# Recognizing a mixed polar and nonpolar surface on RsmD

A surface that mixes hydrocarbon with charge sets a binder two tasks: covering the nonpolar groups, and leaving the charged ones with either water or a partner. This site on RsmD, a 16S rRNA (guanine(966)-N(2))-methyltransferase from Eubacteriales, posed both, with leucines and aromatic rings lying among arginines, a lysine and aspartates.

Target sequence: MRIIAGRSKGRILESIKGRNTRPTSDKVKEALFNIIQGRIPESIVLDIFAGTGNLGLESLSRGANRAIFIDNDIKAVKTIKRNCYNLGYEKQSEIYRNDAARGLTELSKRDILFDIIFMDPPYGRGYEEPLLQLIYDLNILHNDGIIVIEHDSKTVLPIRIAGLYCYDSRKYGGTGVSFYRKE

Starting 93-residue minibinder: HRRRRRRSARQRAILLFLEALARLAEAASEDDEDSDDRRLRSLMSELARAYPEARMSPKVALSYVDAFFRESDLSPAARASILRRVRDFFSRR

All structures and binding outcomes described here were computed, not measured. The binder met the target through helices 1 and 3. Each trial mutated the best design so far, called the parent, and only improvements were carried forward.

## Helix 1 and the binder's charged groups

In trial 1, the R2M/Q11N variant was predicted to bind more weakly than the parent. In helix 1, Arg2 had rested against target Ile44, while Gln11 had grazed target Asn139. The variant could not be placed reliably, and neither mutation could be blamed alone.

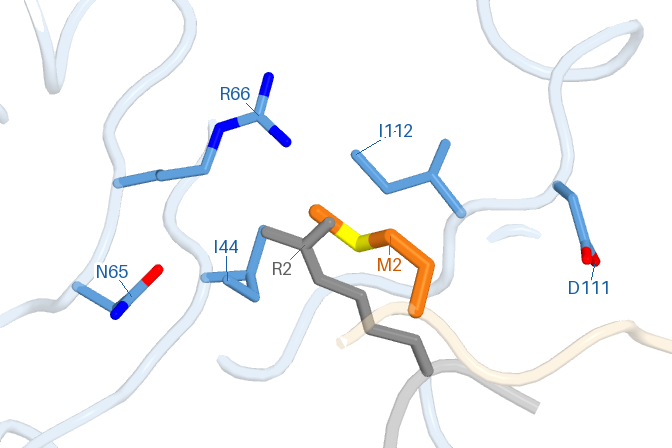
R2M near target Ile44 and Asp111, with the old side chain gray, the new one orange and target residues blue. These views use one predicted model apiece and draw its polar contacts as dashes; the text follows the consensus of the predictions, so the two can differ.

Carrying A25I and E26S, the modelled complex in trial 2 appeared more stable, and this variant became the parent. Binder Ser26 replaced the glutamate's salt bridge to target Arg102 with a hydrogen bond, and Ile25 brushed the same arginine, where alanine had made no steady contact. The backbone of binder Ala22 also bonded to that arginine, and binder Arg10 paired with target Asp137. Together, these gains may have outweighed the lost ion pair.

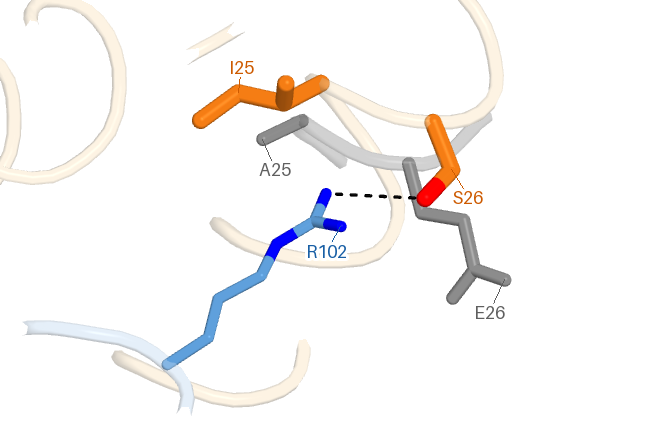
A25I and E26S beside target Arg102.

Against the target, the L15K/R70K form in trial 3 was predicted to perform far worse than the parent. Leu15 in helix 1 had lightly touched target Thr105, Ser108 and Leu138. Arg70 in helix 3 had lain against target Arg125 and Tyr127, hydrogen-bonding to the former's backbone. No dependable pose emerged to explain the decline.

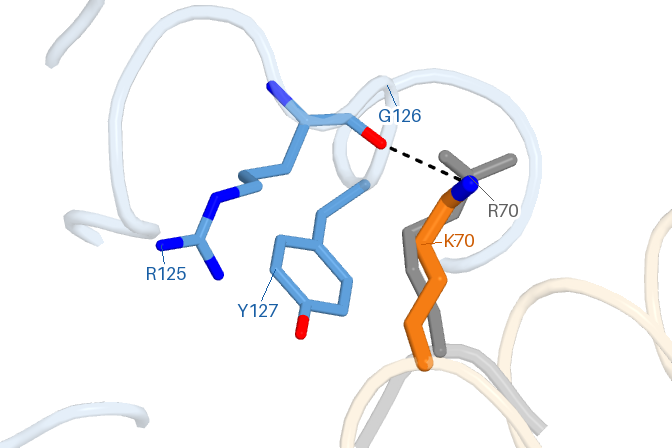
R70K with target Arg125, Gly126 and Tyr127.

## The nonpolar faces of the helices

Trial 4 introduced L18H, and the parent was by far the better predicted binder. Leu18 in helix 1 had nestled against target Thr105, Leu134 and Leu138, whereas the variant had no reliable placement. A polar imidazole was probably a poor substitute for hydrocarbon against the target's leucines.

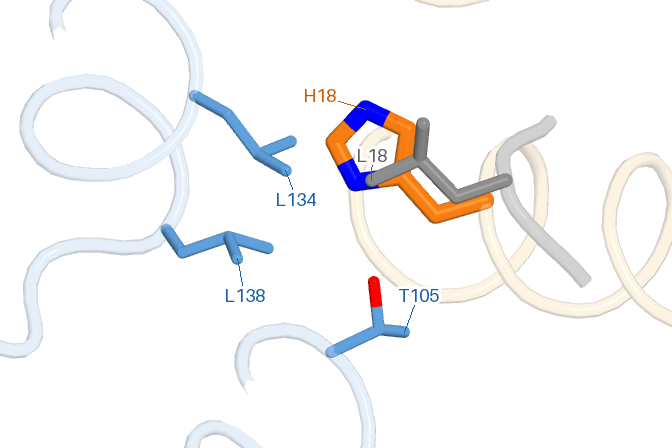
L18H with target Thr105, Leu134 and Leu138.

In trial 5, V60N and F68A in helix 3 were expected to lower affinity greatly. Binder Val60 had contacted target Gln133, and Phe68 had covered target Ala101 and Arg102. The variant's pose was uncertain. Losing the broad aromatic surface was a plausible cause, although the trial did not separate the mutations.

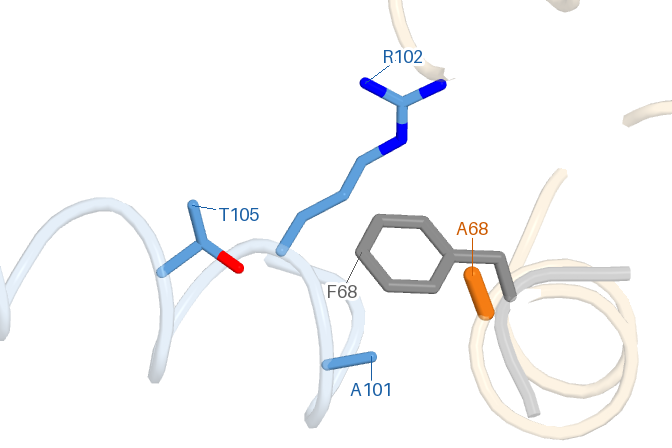
F68A with target Ala101, Arg102 and Thr105.

## Contacts with the target's backbone

In silico, the affinity of the R3L/R70S variant in trial 6 declined relative to the parent. Binder Arg3 had only skimmed target Asp111, and leucine found no steady partner. Binder Ser70 still touched target Tyr127 and used its own backbone to bond to Arg125 and Tyr127. Elsewhere, binder Arg10 and Ile14 lost target Asp137, and binder Ser63 lost target Pro130, so the cost may have been distributed.

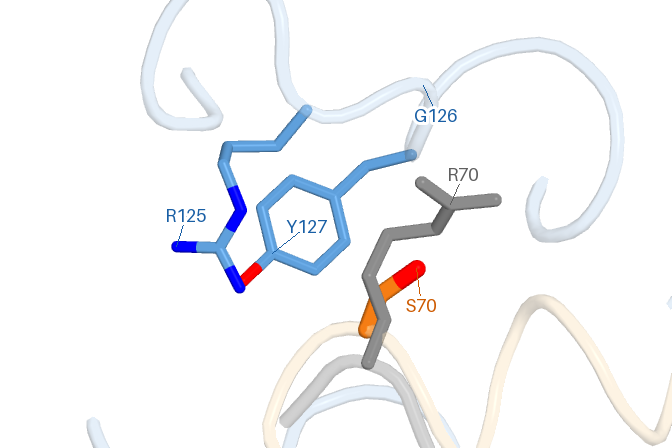
R70S with target Arg125, Gly126 and Tyr127.

The Y64Q variant in trial 7 was predicted to bind far more weakly than the parent. Tyr64 in helix 3 had lain across target Gln133, Leu134 and Asp137, hydrogen-bonding to Asp137 and the Gln133 backbone. Glutamine held no steady contact, and the binder adopted a different pose. A flexible amide apparently could not replace a ring that combined packing with hydrogen bonding.

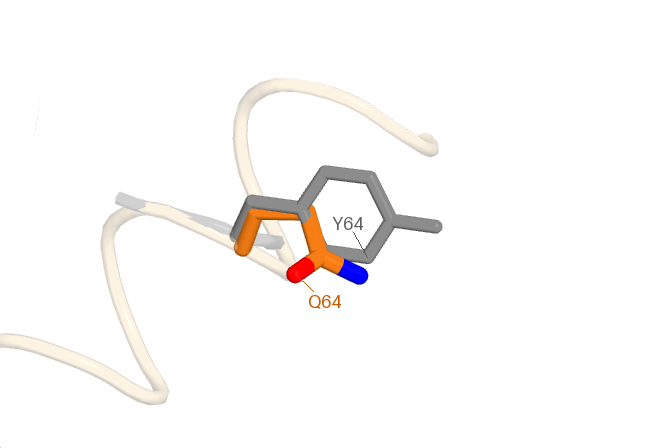
Y64Q with the old binder laid onto the new pose and no target residue close enough to draw.

With R7I and E19A in helix 1, the computed complex in trial 8 appeared much less stable than the parent's. Binder Arg7 had bonded to the backbone of target Ser108 and Lys109, and binder Glu19 had formed a salt bridge with that lysine. Neither new side chain could supply such bonds, which may explain why no convincing pose was found.

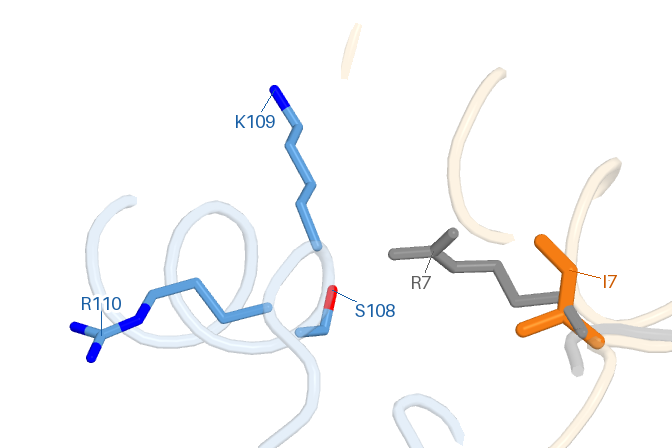
R7I near target Ser108, Lys109 and Arg110, with the variant laid onto the parent's pose.

## The surface around target Tyr127

The R70V form in trial 9 performed about on a par with the parent in the predictions and was not adopted. Binder Val70 kept contact with target Tyr127 but gave up the bond to the Arg125 backbone. Binder Ala67 settled against target Pro130, while helix 1 lost some contacts with target Lys109 and Asp137. Arginine thus seemed dispensable at position 70.

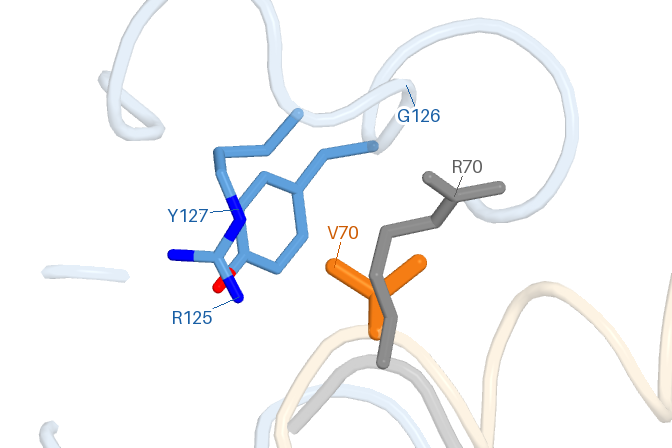
R70V with target Arg125, Gly126 and Tyr127.

Trial 10 compared the R70K/E71F variant with the parent, and the better predicted binder was the parent. Binder Glu71 had bonded to the backbone of target Ala100 and Ala101 while sitting near the like charge of target Asp99. Phenylalanine lost those bonds but extended the packing to target Phe49 and Leu131, and binder Lys70 retained the bond to target Arg125. However, binder Ala22 lost its bond to target Arg102, and binder Ser63 left target Pro130. Local gains may have come at the expense of the wider fit.

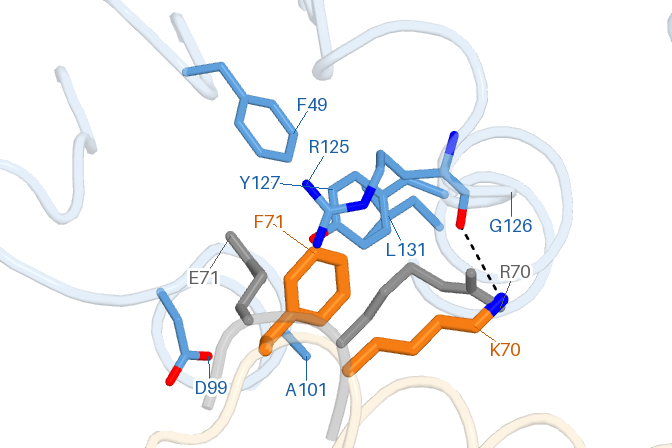
E71F and R70K with target Phe49, Asp99, Arg125, Tyr127 and Leu131.

In trial 11, A67L in helix 3 was expected to raise affinity, and it was carried forward. Alanine had scarcely reached target Ala101 and Pro130, whereas leucine pressed against both, as well as Tyr127 and Leu131. The larger side chain probably filled unused nonpolar space, although hydrogen bonds also shifted elsewhere.

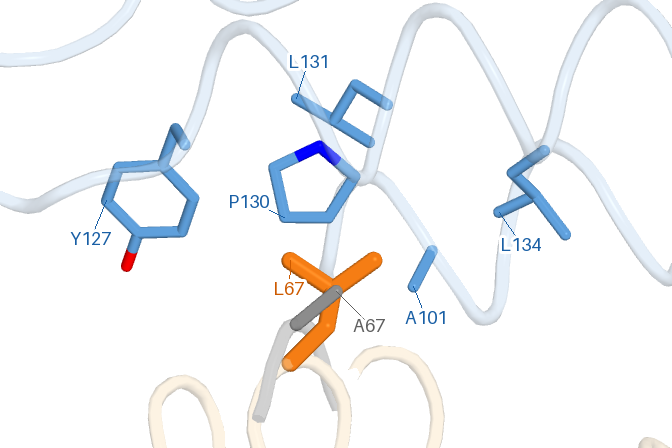
A67L with target Ala101, Tyr127, Pro130 and Leu131.

## The flanks of the interface

The computed affinity of the R5N/V60S variant in trial 12 fell below that of the new parent. Binder Arg5 had by then been bonding to the backbone of target Ser108, Arg110, Leu138 and Asn139, and binder Val60 still touched target Gln133. Neither replacement kept a steady contact, perhaps because both were smaller.

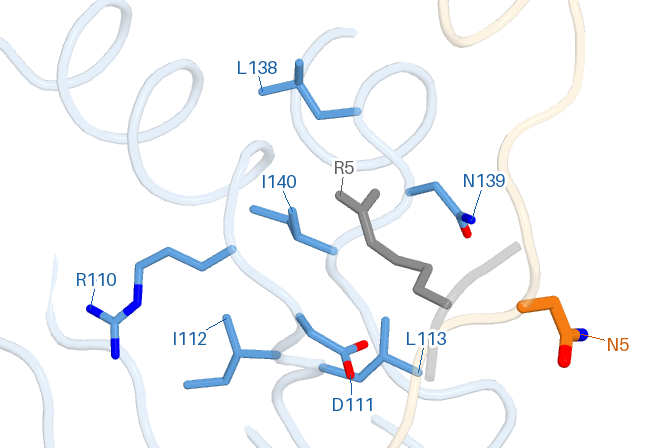
R5N with target Arg110, Asp111, Leu138 and Asn139.

In trial 13, the L15K/E71L variant was predicted to bind more tightly, and it became the parent. Binder Leu15 had leaned on target Lys109, whereas Lys15 lay against target Leu138. Binder Leu71 gave up the glutamate's hydrogen bonds and fitted against target Phe49, Asp99, Ala101 and Tyr127, plausibly relieving charge repulsion with less bulk than phenylalanine. Neither mutation was tested alone, and the different fate of L15K in trial 3 suggested that context mattered.

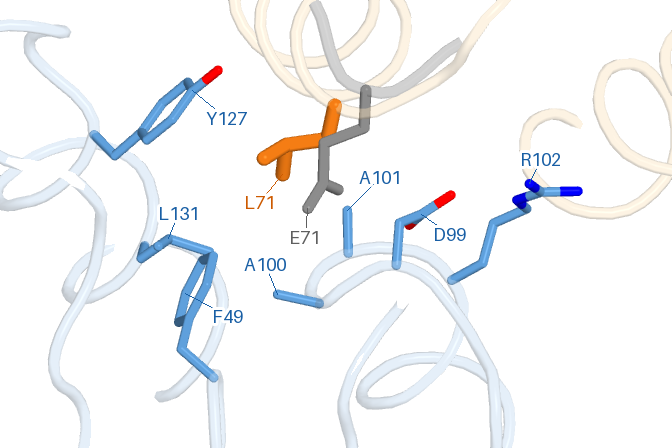
E71L with target Phe49, Asp99, Ala101 and Tyr127.

## Across the target's helices

Carrying L18A and Y64H, the modelled complex in trial 14 appeared far less stable than the parent's. Binder Leu18 had covered target Leu134 and Leu138, but alanine merely grazed Thr105 and Leu138. Binder His64 kept the tyrosine's contact with target Leu134 and its bond to Asp137, yet lost the bonds to the Gln133 and Leu134 backbone. Either loss could have contributed.

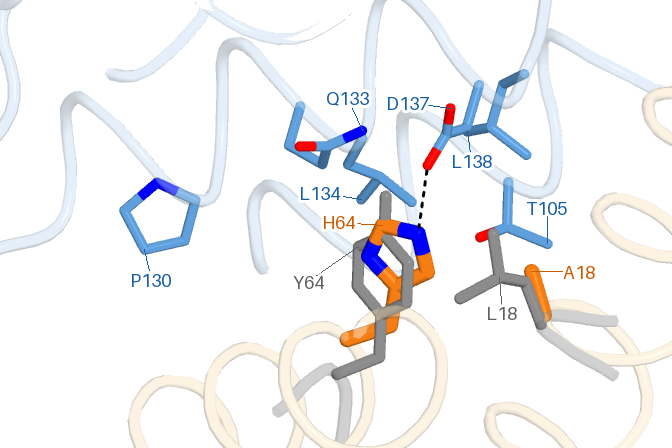
Y64H and L18A with target Gln133, Leu134, Asp137 and Leu138.

The A22S/V60T form in trial 15 was predicted to perform about as well as the parent, which was retained. Binder Ala22 had touched target Arg102 and Thr105, and serine kept only the latter. Neither valine nor threonine at binder position 60 made steady contact, so these modest changes apparently disturbed little.

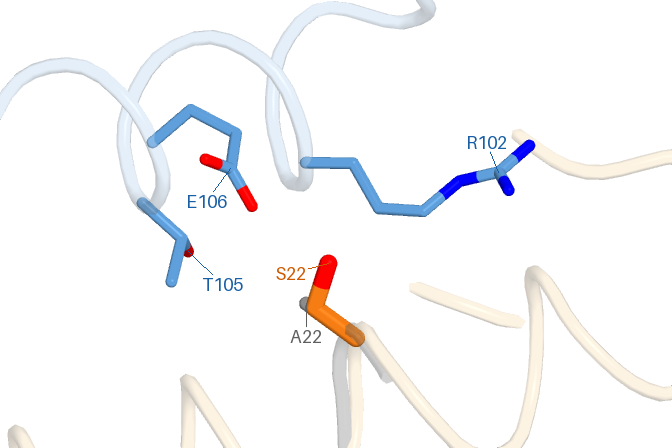
A22S with target Arg102, Thr105 and Glu106.

Between the parent and the S26D/L67R variant of trial 16, the predictions strongly preferred the parent. Binder Ser26 had bonded to target Arg102, and binder Leu67 had rested on target Pro130. The variant yielded no trustworthy pose. Placing a charged arginine in a largely nonpolar patch was a likely penalty, although the aspartate could also have contributed.

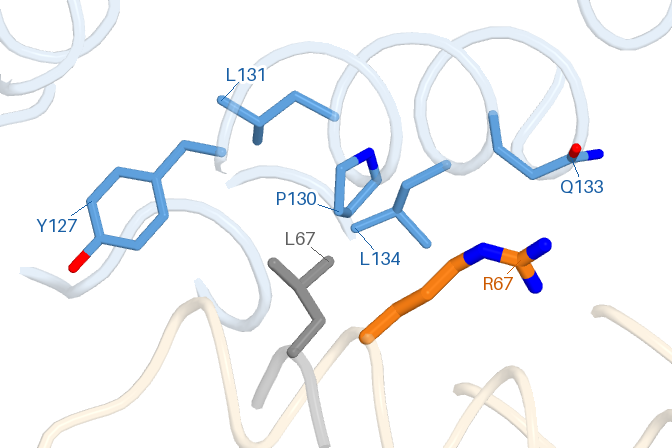
L67R with target Tyr127, Pro130, Leu131 and Leu134.

## The interface as a whole

The best design came from trial 13 and carried L15K, A25I, E26S, A67L and E71L. It was predicted to bind far better than the starting design, with a confidently modelled interface.

Final sequence: HRRRRRRSARQRAIKLFLEALARLISAASEDDEDSDDRRLRSLMSELARAYPEARMSPKVALSYVDLFFRLSDLSPAARASILRRVRDFFSRR

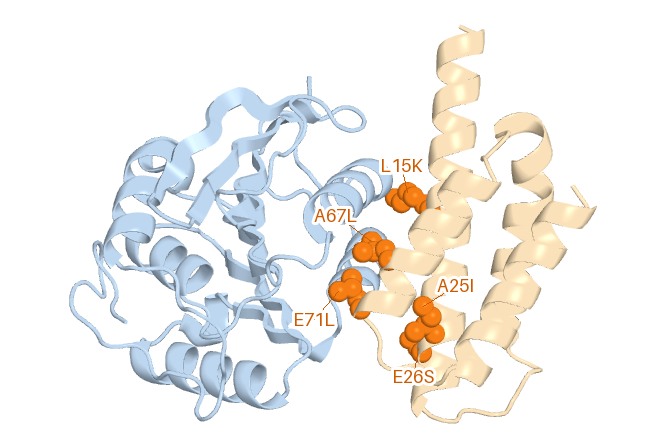
The whole final complex, with the target pale blue, the binder pale orange and side chains that differ from the start as orange spheres.

The predictions favored a nonpolar core on the binder: Leu18 against target Leu134 and Leu138, Leu67 against target Pro130, and Tyr64 both packing on target Leu134 and hydrogen-bonding to Asp137 and the nearby backbone. Single mutations supported each of these choices. Paired mutations gave less direct support to binder Phe68 over target Ala101 and Arg102, and to an uncharged, aliphatic Leu71 beside target Phe49 and Asp99.

Around that core, the favored designs met target Arg102 with binder Ile25 and Ser26, and target Lys109 with binder Glu19. Valine at binder position 70 and conservative changes at 22 and 60 were tolerated. The predictions argued against making the core side chains smaller, more polar or charged, and against stripping helix 1 of its polar links to target Lys109 and the adjoining backbone.